Student: A lone phenylalanine stands out at this site on our target, an ImmA/IrrE family metallo-endopeptidase from Enterococcus.

The target sequence is MNNYELLLDKVSTELPVLEVSIPQNYNKDGLYRNGRIYIEKNNSMKRKREILAEEYAHHKTSVGNIINLDNPLNSKQELYARKLSIERLVSLDDLIECGFAGCSTKYECAEYLDITEEFLREVIDHYRVKHGVTYLYRGCILNFTGESIVMIDTGLN

The starting minibinder is QNRKEDLESLVEELRKPFPFASPEELEEFLRRYLGDRGKNVEFETKEDKNGGIVIIVIRLRLPPN

Predicted structure:
Amino acid sequence: MNNYELLLDKVSTELPVLEVSIPQNYNKDGLYRNGRIYIEKNNSMKRKREILAEEYAHHKTSVGNIINLDNPLNSKQELYARKLSIERLVSLDDLIECGFAGCSTKYECAEYLDITEEFLREVIDHYRVKHGVTYLYRGCILNFTGESIVMIDTGLN
Amino acid sequence: QNRKEDLESLVEELRKPFPFASPEELEEFLRRYLGDRGKNVEFETKEDKNGGIVIIVIRLRLPPN
Repeated sequence: MNNYELLLDKVSTELPVLEVSIPQNYNKDGLYRNGRIYIEKNNSMKRKREILAEEYAHHKTSVGNIINLDNPLNSKQELYARKLSIERLVSLDDLIECGFAGCSTKYECAEYLDITEEFLREVIDHYRVKHGVTYLYRGCILNFTGESIVMIDTGLN
Repeated sequence: QNRKEDLESLVEELRKPFPFASPEELEEFLRRYLGDRGKNVEFETKEDKNGGIVIIVIRLRLPPN
């Protein structure tokens, strides 16, 4: 099974997931509504996986009561769901593994991580905001410069 | 022993005000900061004529004493 199908199988044990044609006037590729996830079927497998992760994050925030939905600042709720979806799909360990596997361009890294290039940019920005420009992680110095990561392998674990 | 202290000093330098606009500026800083020790630094970067570099790996290989 590919990575989308693996996530889909996991999520489908909790709630229905439907691949459909979402009316264009919604201007969205995914919806979490009435206990169901809807995914625009006319997307790549990489993009569908990213959509699924985000809609599943909305489900988790509504069920887990992590953010009180009865008093919503919708932007805060969206930011938290985006954080959850990013961290579910790509960890710092995944980024380090990607770099040490020899991937360096946007294309190579996105293919290795099984994500879109646009999502990769969001991942990098997320971890820069979370950890700051320079972050020491498991013997590796991560320096977030622009839209890039410099990974300095110190040889210390 | 001094290797660990040298790395901690480098981390502290990199935590100072963010001076680098690009990975290339950081690479040049590391070469200057390490001096002769920078001759043993391996940079694993591909030249990308069709797209941007997003991950750069630098391996620090300090000689044993």

How does the binder meet that ring?

Tutor: Its Val57 rests on target Phe100, within a strand that pairs with the target's Ile149 to Asp153. Below, positions up to 65 belong to the binder and higher ones to the target. All structures and binding changes here are computed predictions, not observations.

Student: What happens with L7V and R32E? Leu7, in the first helix, touches Thr154 and Leu156, while Arg32 has no steady contact.

Tutor: The predicted effect is positive, making this the current lead. Val7 keeps both contacts and adds Leu136 and Ile141, and Leu10 also reaches Ile141. Glu32 stays off the interface. The shorter valine may let the helix settle closer, though neither substitution is tested alone.

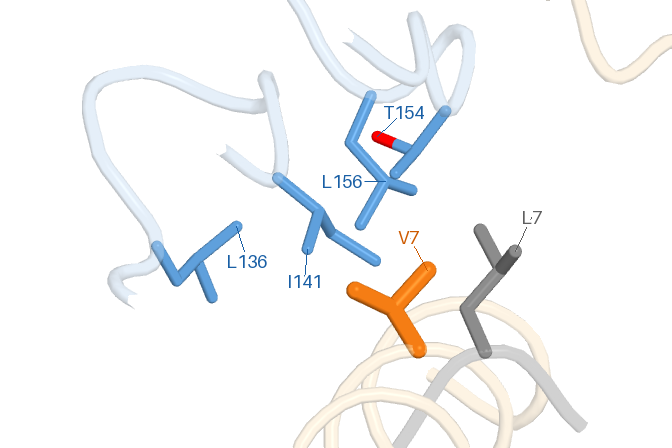
L7V near target Leu136, Ile141, Thr154 and Leu156, with the old side chain gray, the new one orange and the target blue. Here and below, any dashes link polar atoms that lie close in one sampled model; a bond that most other predictions lack is treated as absent in the text.

Student: And V54L with I56K? Val54, just before the pairing strand, touches Lys106 and Cys109. Ile56, within it, touches Val150.

Tutor: This variant is superior by the score and becomes the current lead. Leu54 also reaches Leu120 and Ile124, probably filling a hydrophobic pocket better. Lys56 loses Val150, but both positions keep their backbone hydrogen bonds.

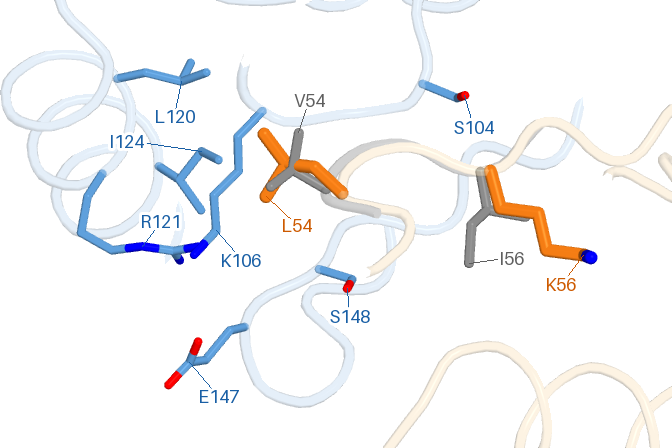
V54L and I56K with target Ser104, Lys106, Leu120 and Ile124.

Student: What about R15L and L60I? Arg15 hydrogen-bonds to the Thr134 backbone, and Leu60 lies against Ile152.

Tutor: The predicted effect is strongly negative. Ile60 keeps the same contacts, but Leu15 cannot make the side-chain hydrogen bond, and the first helix loses packing. Arginine may anchor that helix, although Ile60 could share the blame.

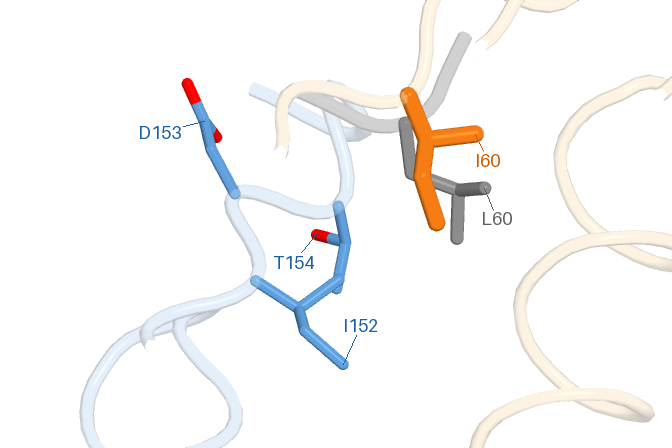
L60I beside target Ile152, Asp153 and Thr154.

Student: Neither Glu13 nor Glu44 steadily touches the target. How do E13A and E44L fare?

Tutor: They are superior by the score, and both enter the current lead. Ala13 makes no contact, but Leu44 meets Phe100, and Lys49 gains hydrogen bonds to Gly102 and Ser104. Leucine plausibly covers the aromatic ring better than a charged glutamate.

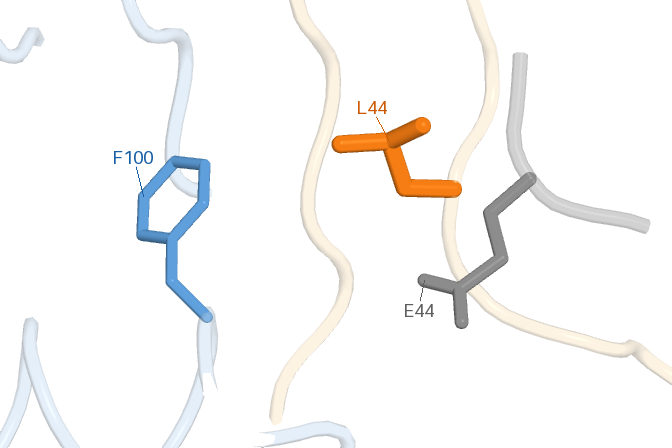
E44L beside target Phe100.

Student: Pro19 sits in a loop against Val133. What does P19G do?

Tutor: The predicted effect is neutral, so the current lead stands. Glycine only grazes Val133, suggesting that contact contributes little.

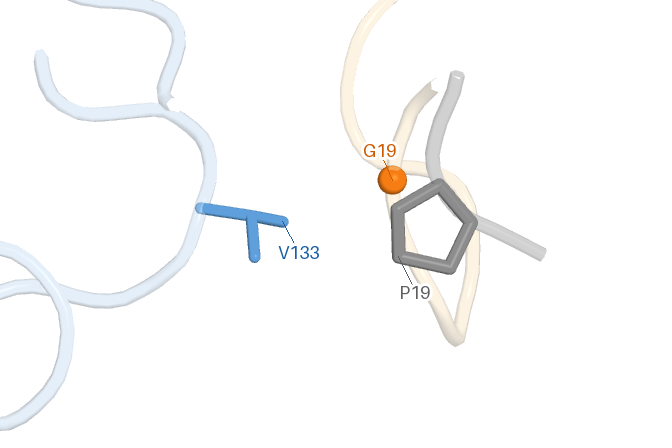
P19G beside target Val133.

Student: And G52N with I53P, in the loop before the strand? Gly52 skims Ser104 to Lys106, while Ile53 touches Ser104 and makes a backbone hydrogen bond to Ser148.

Tutor: The pair is inferior by the score. Pro53 keeps those contacts and Asn52 has no steady partner, while Arg15 and Lys49 lose hydrogen bonds. The loop may have less freedom to fit.

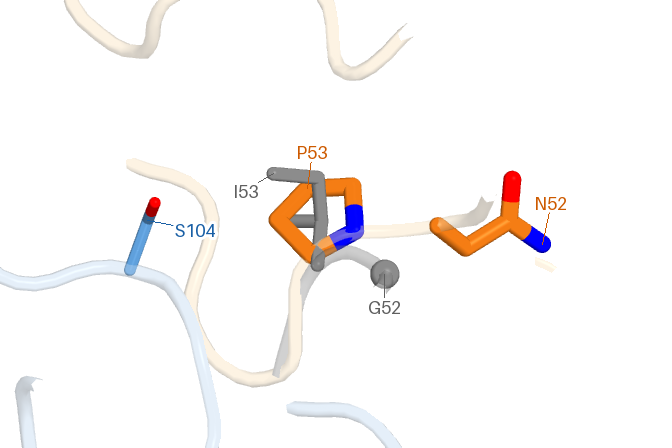
G52N and I53P near target Ser104.

Student: What of K4R and V11I in the first helix? Lys4 brushes Leu156, and Val11 rests on Leu136 and Ile141.

Tutor: The score is essentially unchanged, and neither is kept. Both new residues have the same partners, while Val7 loses Leu136. The extra carbon at 11 seems tolerated without adding anything.

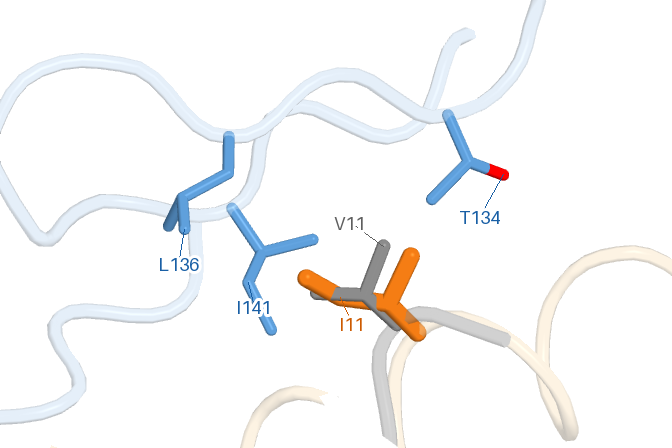
V11I with target Thr134, Leu136 and Ile141.

Student: How about L26Q and K56W? Leu26, in the second helix, covers Asn143 and Val150. Lys56 binds through its backbone.

Tutor: This variant is far inferior by the score. Trp56 reaches Val150, but Gln26 shifts to Thr145, and Pro23 loses Ser148 and Val150. A polar residue may suit this patch poorly, or tryptophan may crowd the helix away.

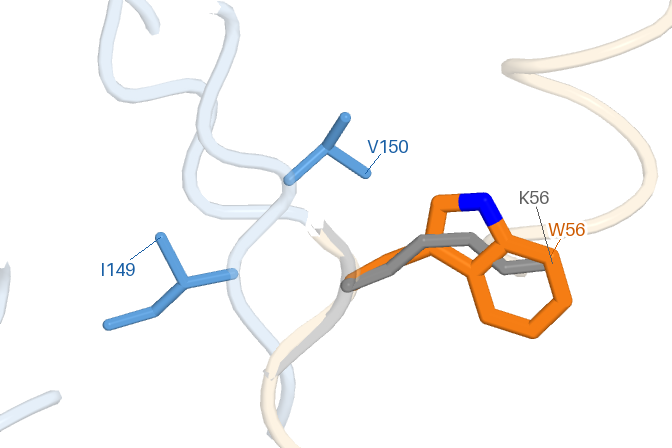
K56W beside target Ile149 and Val150.

Student: Suppose V11I comes with L54F. Val11 touches Leu136 and Ile141, and Leu54 touches Lys106, Leu120 and Ile124.

Tutor: The predicted effect is negative. Ile11 keeps its partners and Phe54 touches more of the target, yet Arg15 and Lys49 each lose a hydrogen bond. Since V11I appeared in a neutral variant, I suspect the ring is too bulky.

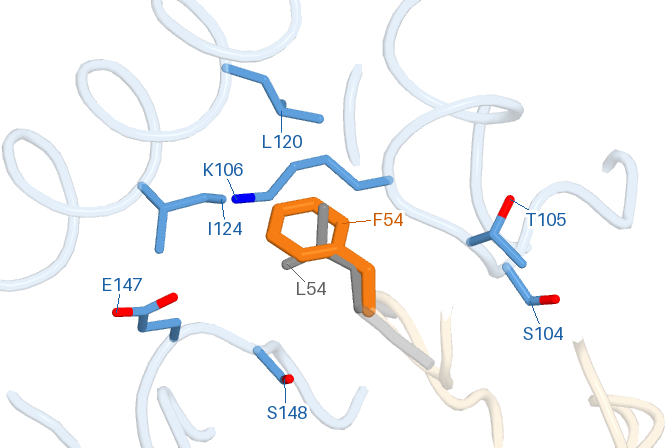
L54F among target Ser104, Lys106, Leu120 and Ile124.

Student: And V7I with I53V? Val7 meets Leu136, Thr154 and Leu156, and Ile53 leans on Ser104.

Tutor: The predicted effect is negligible, so the current lead stays. Ile7 has the same partners. Val53 loses Ser104 but keeps its backbone bond to Ser148. Both positions seem to accept either branched side chain.

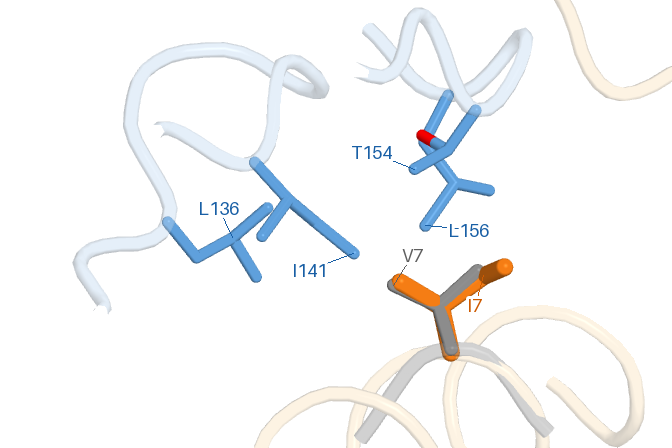
V7I with target Leu136, Ile141, Thr154 and Leu156.

Student: What about L10Q, I53V and I55P? Leu10 touches Ile141 and Ile53 touches Ser104. Ile55 pairs its backbone with Ser104 and contacts Cys109 and Met151.

Tutor: The predicted effect is severely negative, and the binder cannot be placed reliably, so there are no contacts to read. Proline lacks the amide hydrogen used in strand pairing, making I55P a likely culprit, though Gln10 also replaces a hydrophobic contact.

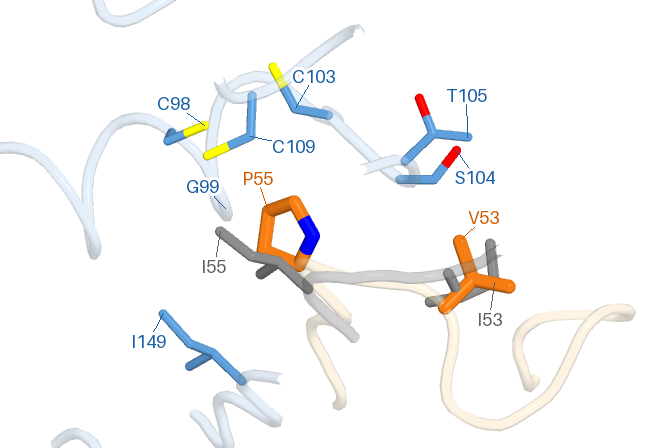
I55P and I53V near target Cys98, Ser104, Cys109 and Ile149.

Student: Leu14 rests on Ile141, and Pro23 on Ser148 and Val150. What follows from L14D and P23R?

Tutor: The variant is much inferior by the score. The binder shifts, neither new residue holds a contact, and Val7 loses its partners. Charges probably fit poorly on these largely nonpolar surfaces.

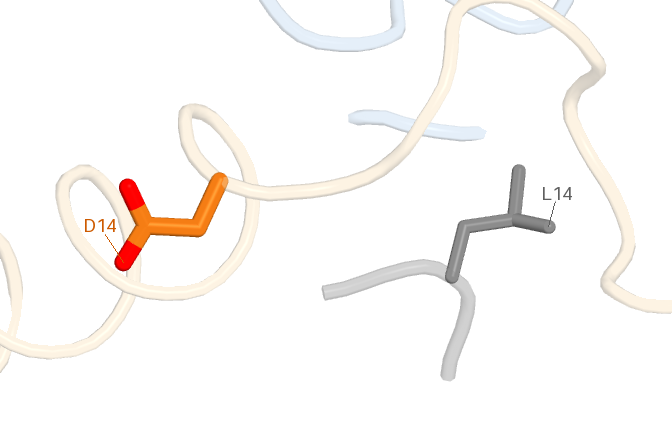
L14D, with the old binder laid onto the new pose and no target residue near enough to draw.

Student: And P19V with L54V? Pro19 touches Val133, and Leu54 reaches Leu120 and Ile124.

Tutor: Here the predicted effect is negative. Val19 keeps Val133, but Val54 falls short of Leu120 and Ile124, and Lys49 loses hydrogen bonds. With the earlier variants, this suggests leucine is the best size tried at 54.

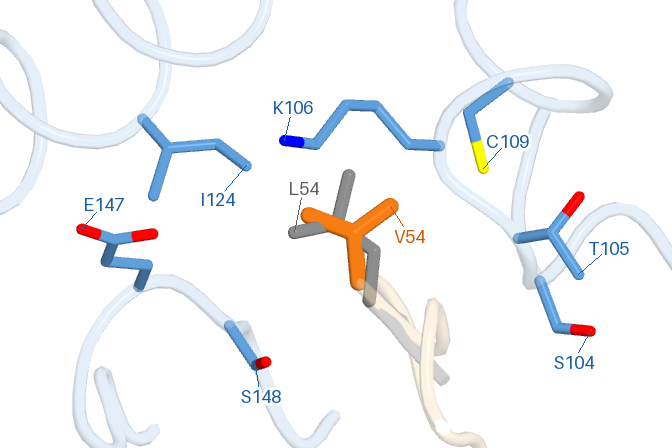
L54V among target Ser104, Lys106, Cys109 and Ile124.

Student: What do P19S, F20M and G52D do? Pro19 touches Val133, Phe20 grazes Asn143, Thr145 and Gly146, and Gly52 skims Ser104 to Lys106.

Tutor: Together they are inferior by the score. Ser19 and Met20 have no steady contacts, Asp52 remains marginal, and Lys49 again loses hydrogen bonds. Glycine may help shape that loop, but it is never replaced alone.

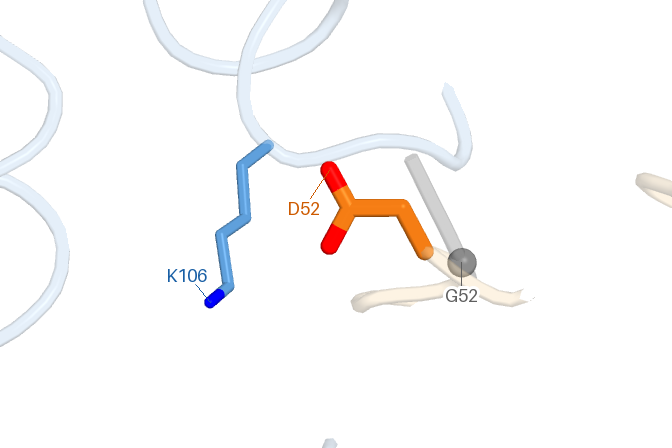
G52D near target Lys106.

Student: What about I53P by itself, where isoleucine touches Ser104 and bonds to Ser148?

Tutor: Its predicted effect is negative. Proline retains both contacts, yet Leu44 leaves Phe100 and Lys49 loses its bonds to Gly102 and Ser104. Valine was tolerated here, so proline's constrained backbone probably displaces the loop.

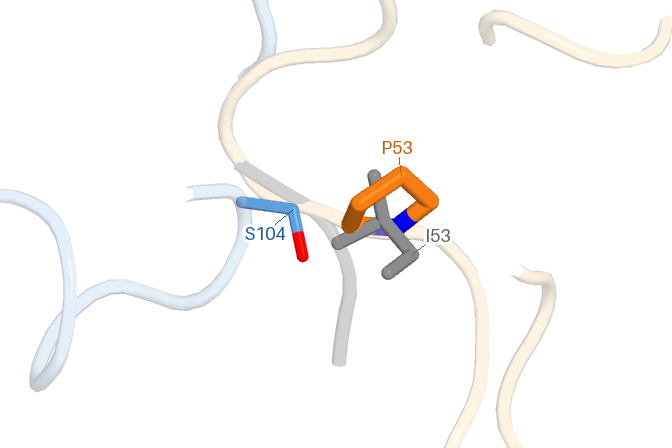
I53P beside target Ser104.

Student: How do V11Y, P19F and L60S fare? The old residues touch Leu136 and Ile141, Val133, and Ile152, respectively.

Tutor: By the score, they are far inferior. Tyr11 adds Thr134 and Tyr135, but Arg15 loses its hydrogen bond. Phe19 leaves Val133, and Ser60 loses Ile152 while staying paired with Asp153. Crowding at 11 and lost hydrophobic cover at 60 could both contribute.

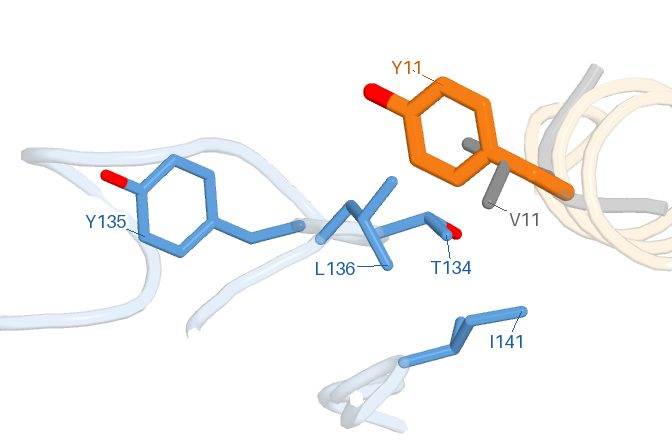
V11Y with target Thr134, Tyr135, Leu136 and Ile141.

Student: And K4R, E24K and N50D? Lys4 brushes Leu156, Glu24 has no steady partner, and Asn50 grazes Thr105.

Tutor: The predicted effect is positive, and all three join the current lead. The contacts hardly change, so they do not explain it. K4R was in a neutral variant earlier, which hints at the charge changes at 24 and 50.

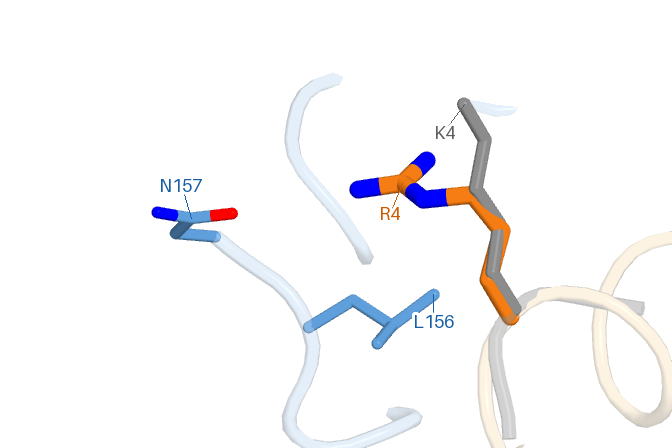
K4R near target Leu156 and Asn157.

Student: Phe43, in the binder's first strand, has no steady target contact. What does F43V do?

Tutor: It is superior by the score and is kept. Val43 stays off the target too, while Leu30 gains Ile152, Ile58 loses it, and Phe20 loses a backbone bond to Gly146. The cause may be repacking within the binder, but the contacts leave that open.

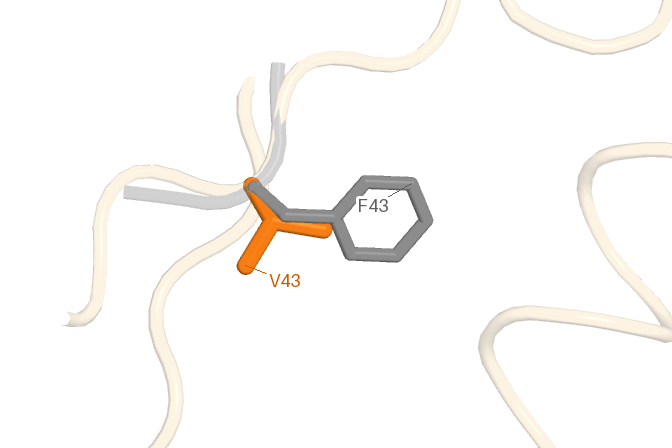
F43V, with no target residue near enough to draw.

Student: Which design is best overall?

Tutor: That last variant, carrying K4R, L7V, E13A, E24K, R32E, F43V, E44L, N50D, V54L and I56K. It is far superior to the start by the score, and its interface is predicted with confidence.

Its sequence is QNRREDVESLVEALRKPFPFASPKELEEFLREYLGDRGKNVEVLTKEDKDGGILIKVIRLRLPPN

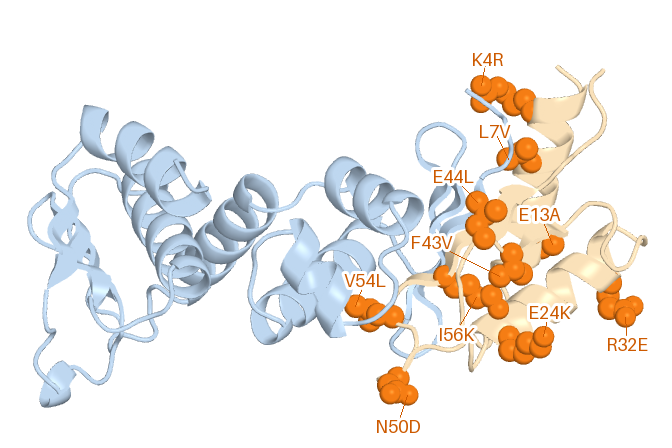
The final complex, with the target pale blue, the binder pale orange and side chains that differ from the start as orange spheres.

Student: So what does this target want from a binder?

Tutor: The predictions favor backbone pairing from binder positions 54 to 60 with target Ser104, Ile149, Met151 and Asp153, surrounded by medium-sized hydrophobic side chains. Leu54 reaches Leu120 and Ile124, Ile55 meets Cys109 and Met151, Leu44 and Val57 cover Phe100, and Leu60 covers Ile152.

From the helices, they favor valine or isoleucine at 7 and 11 and leucine at 10 and 14, against the surface around Leu136 and Ile141, with Pro23 and Leu26 over Val150. Arg15 and Lys49 supply hydrogen bonds at the edges.

They disfavor proline at 53 and, less certainly because those substitutions came in groups, proline at 55, replacing Gly52, large rings at 11, 54 or 56, and polar or charged residues on the hydrophobic patches.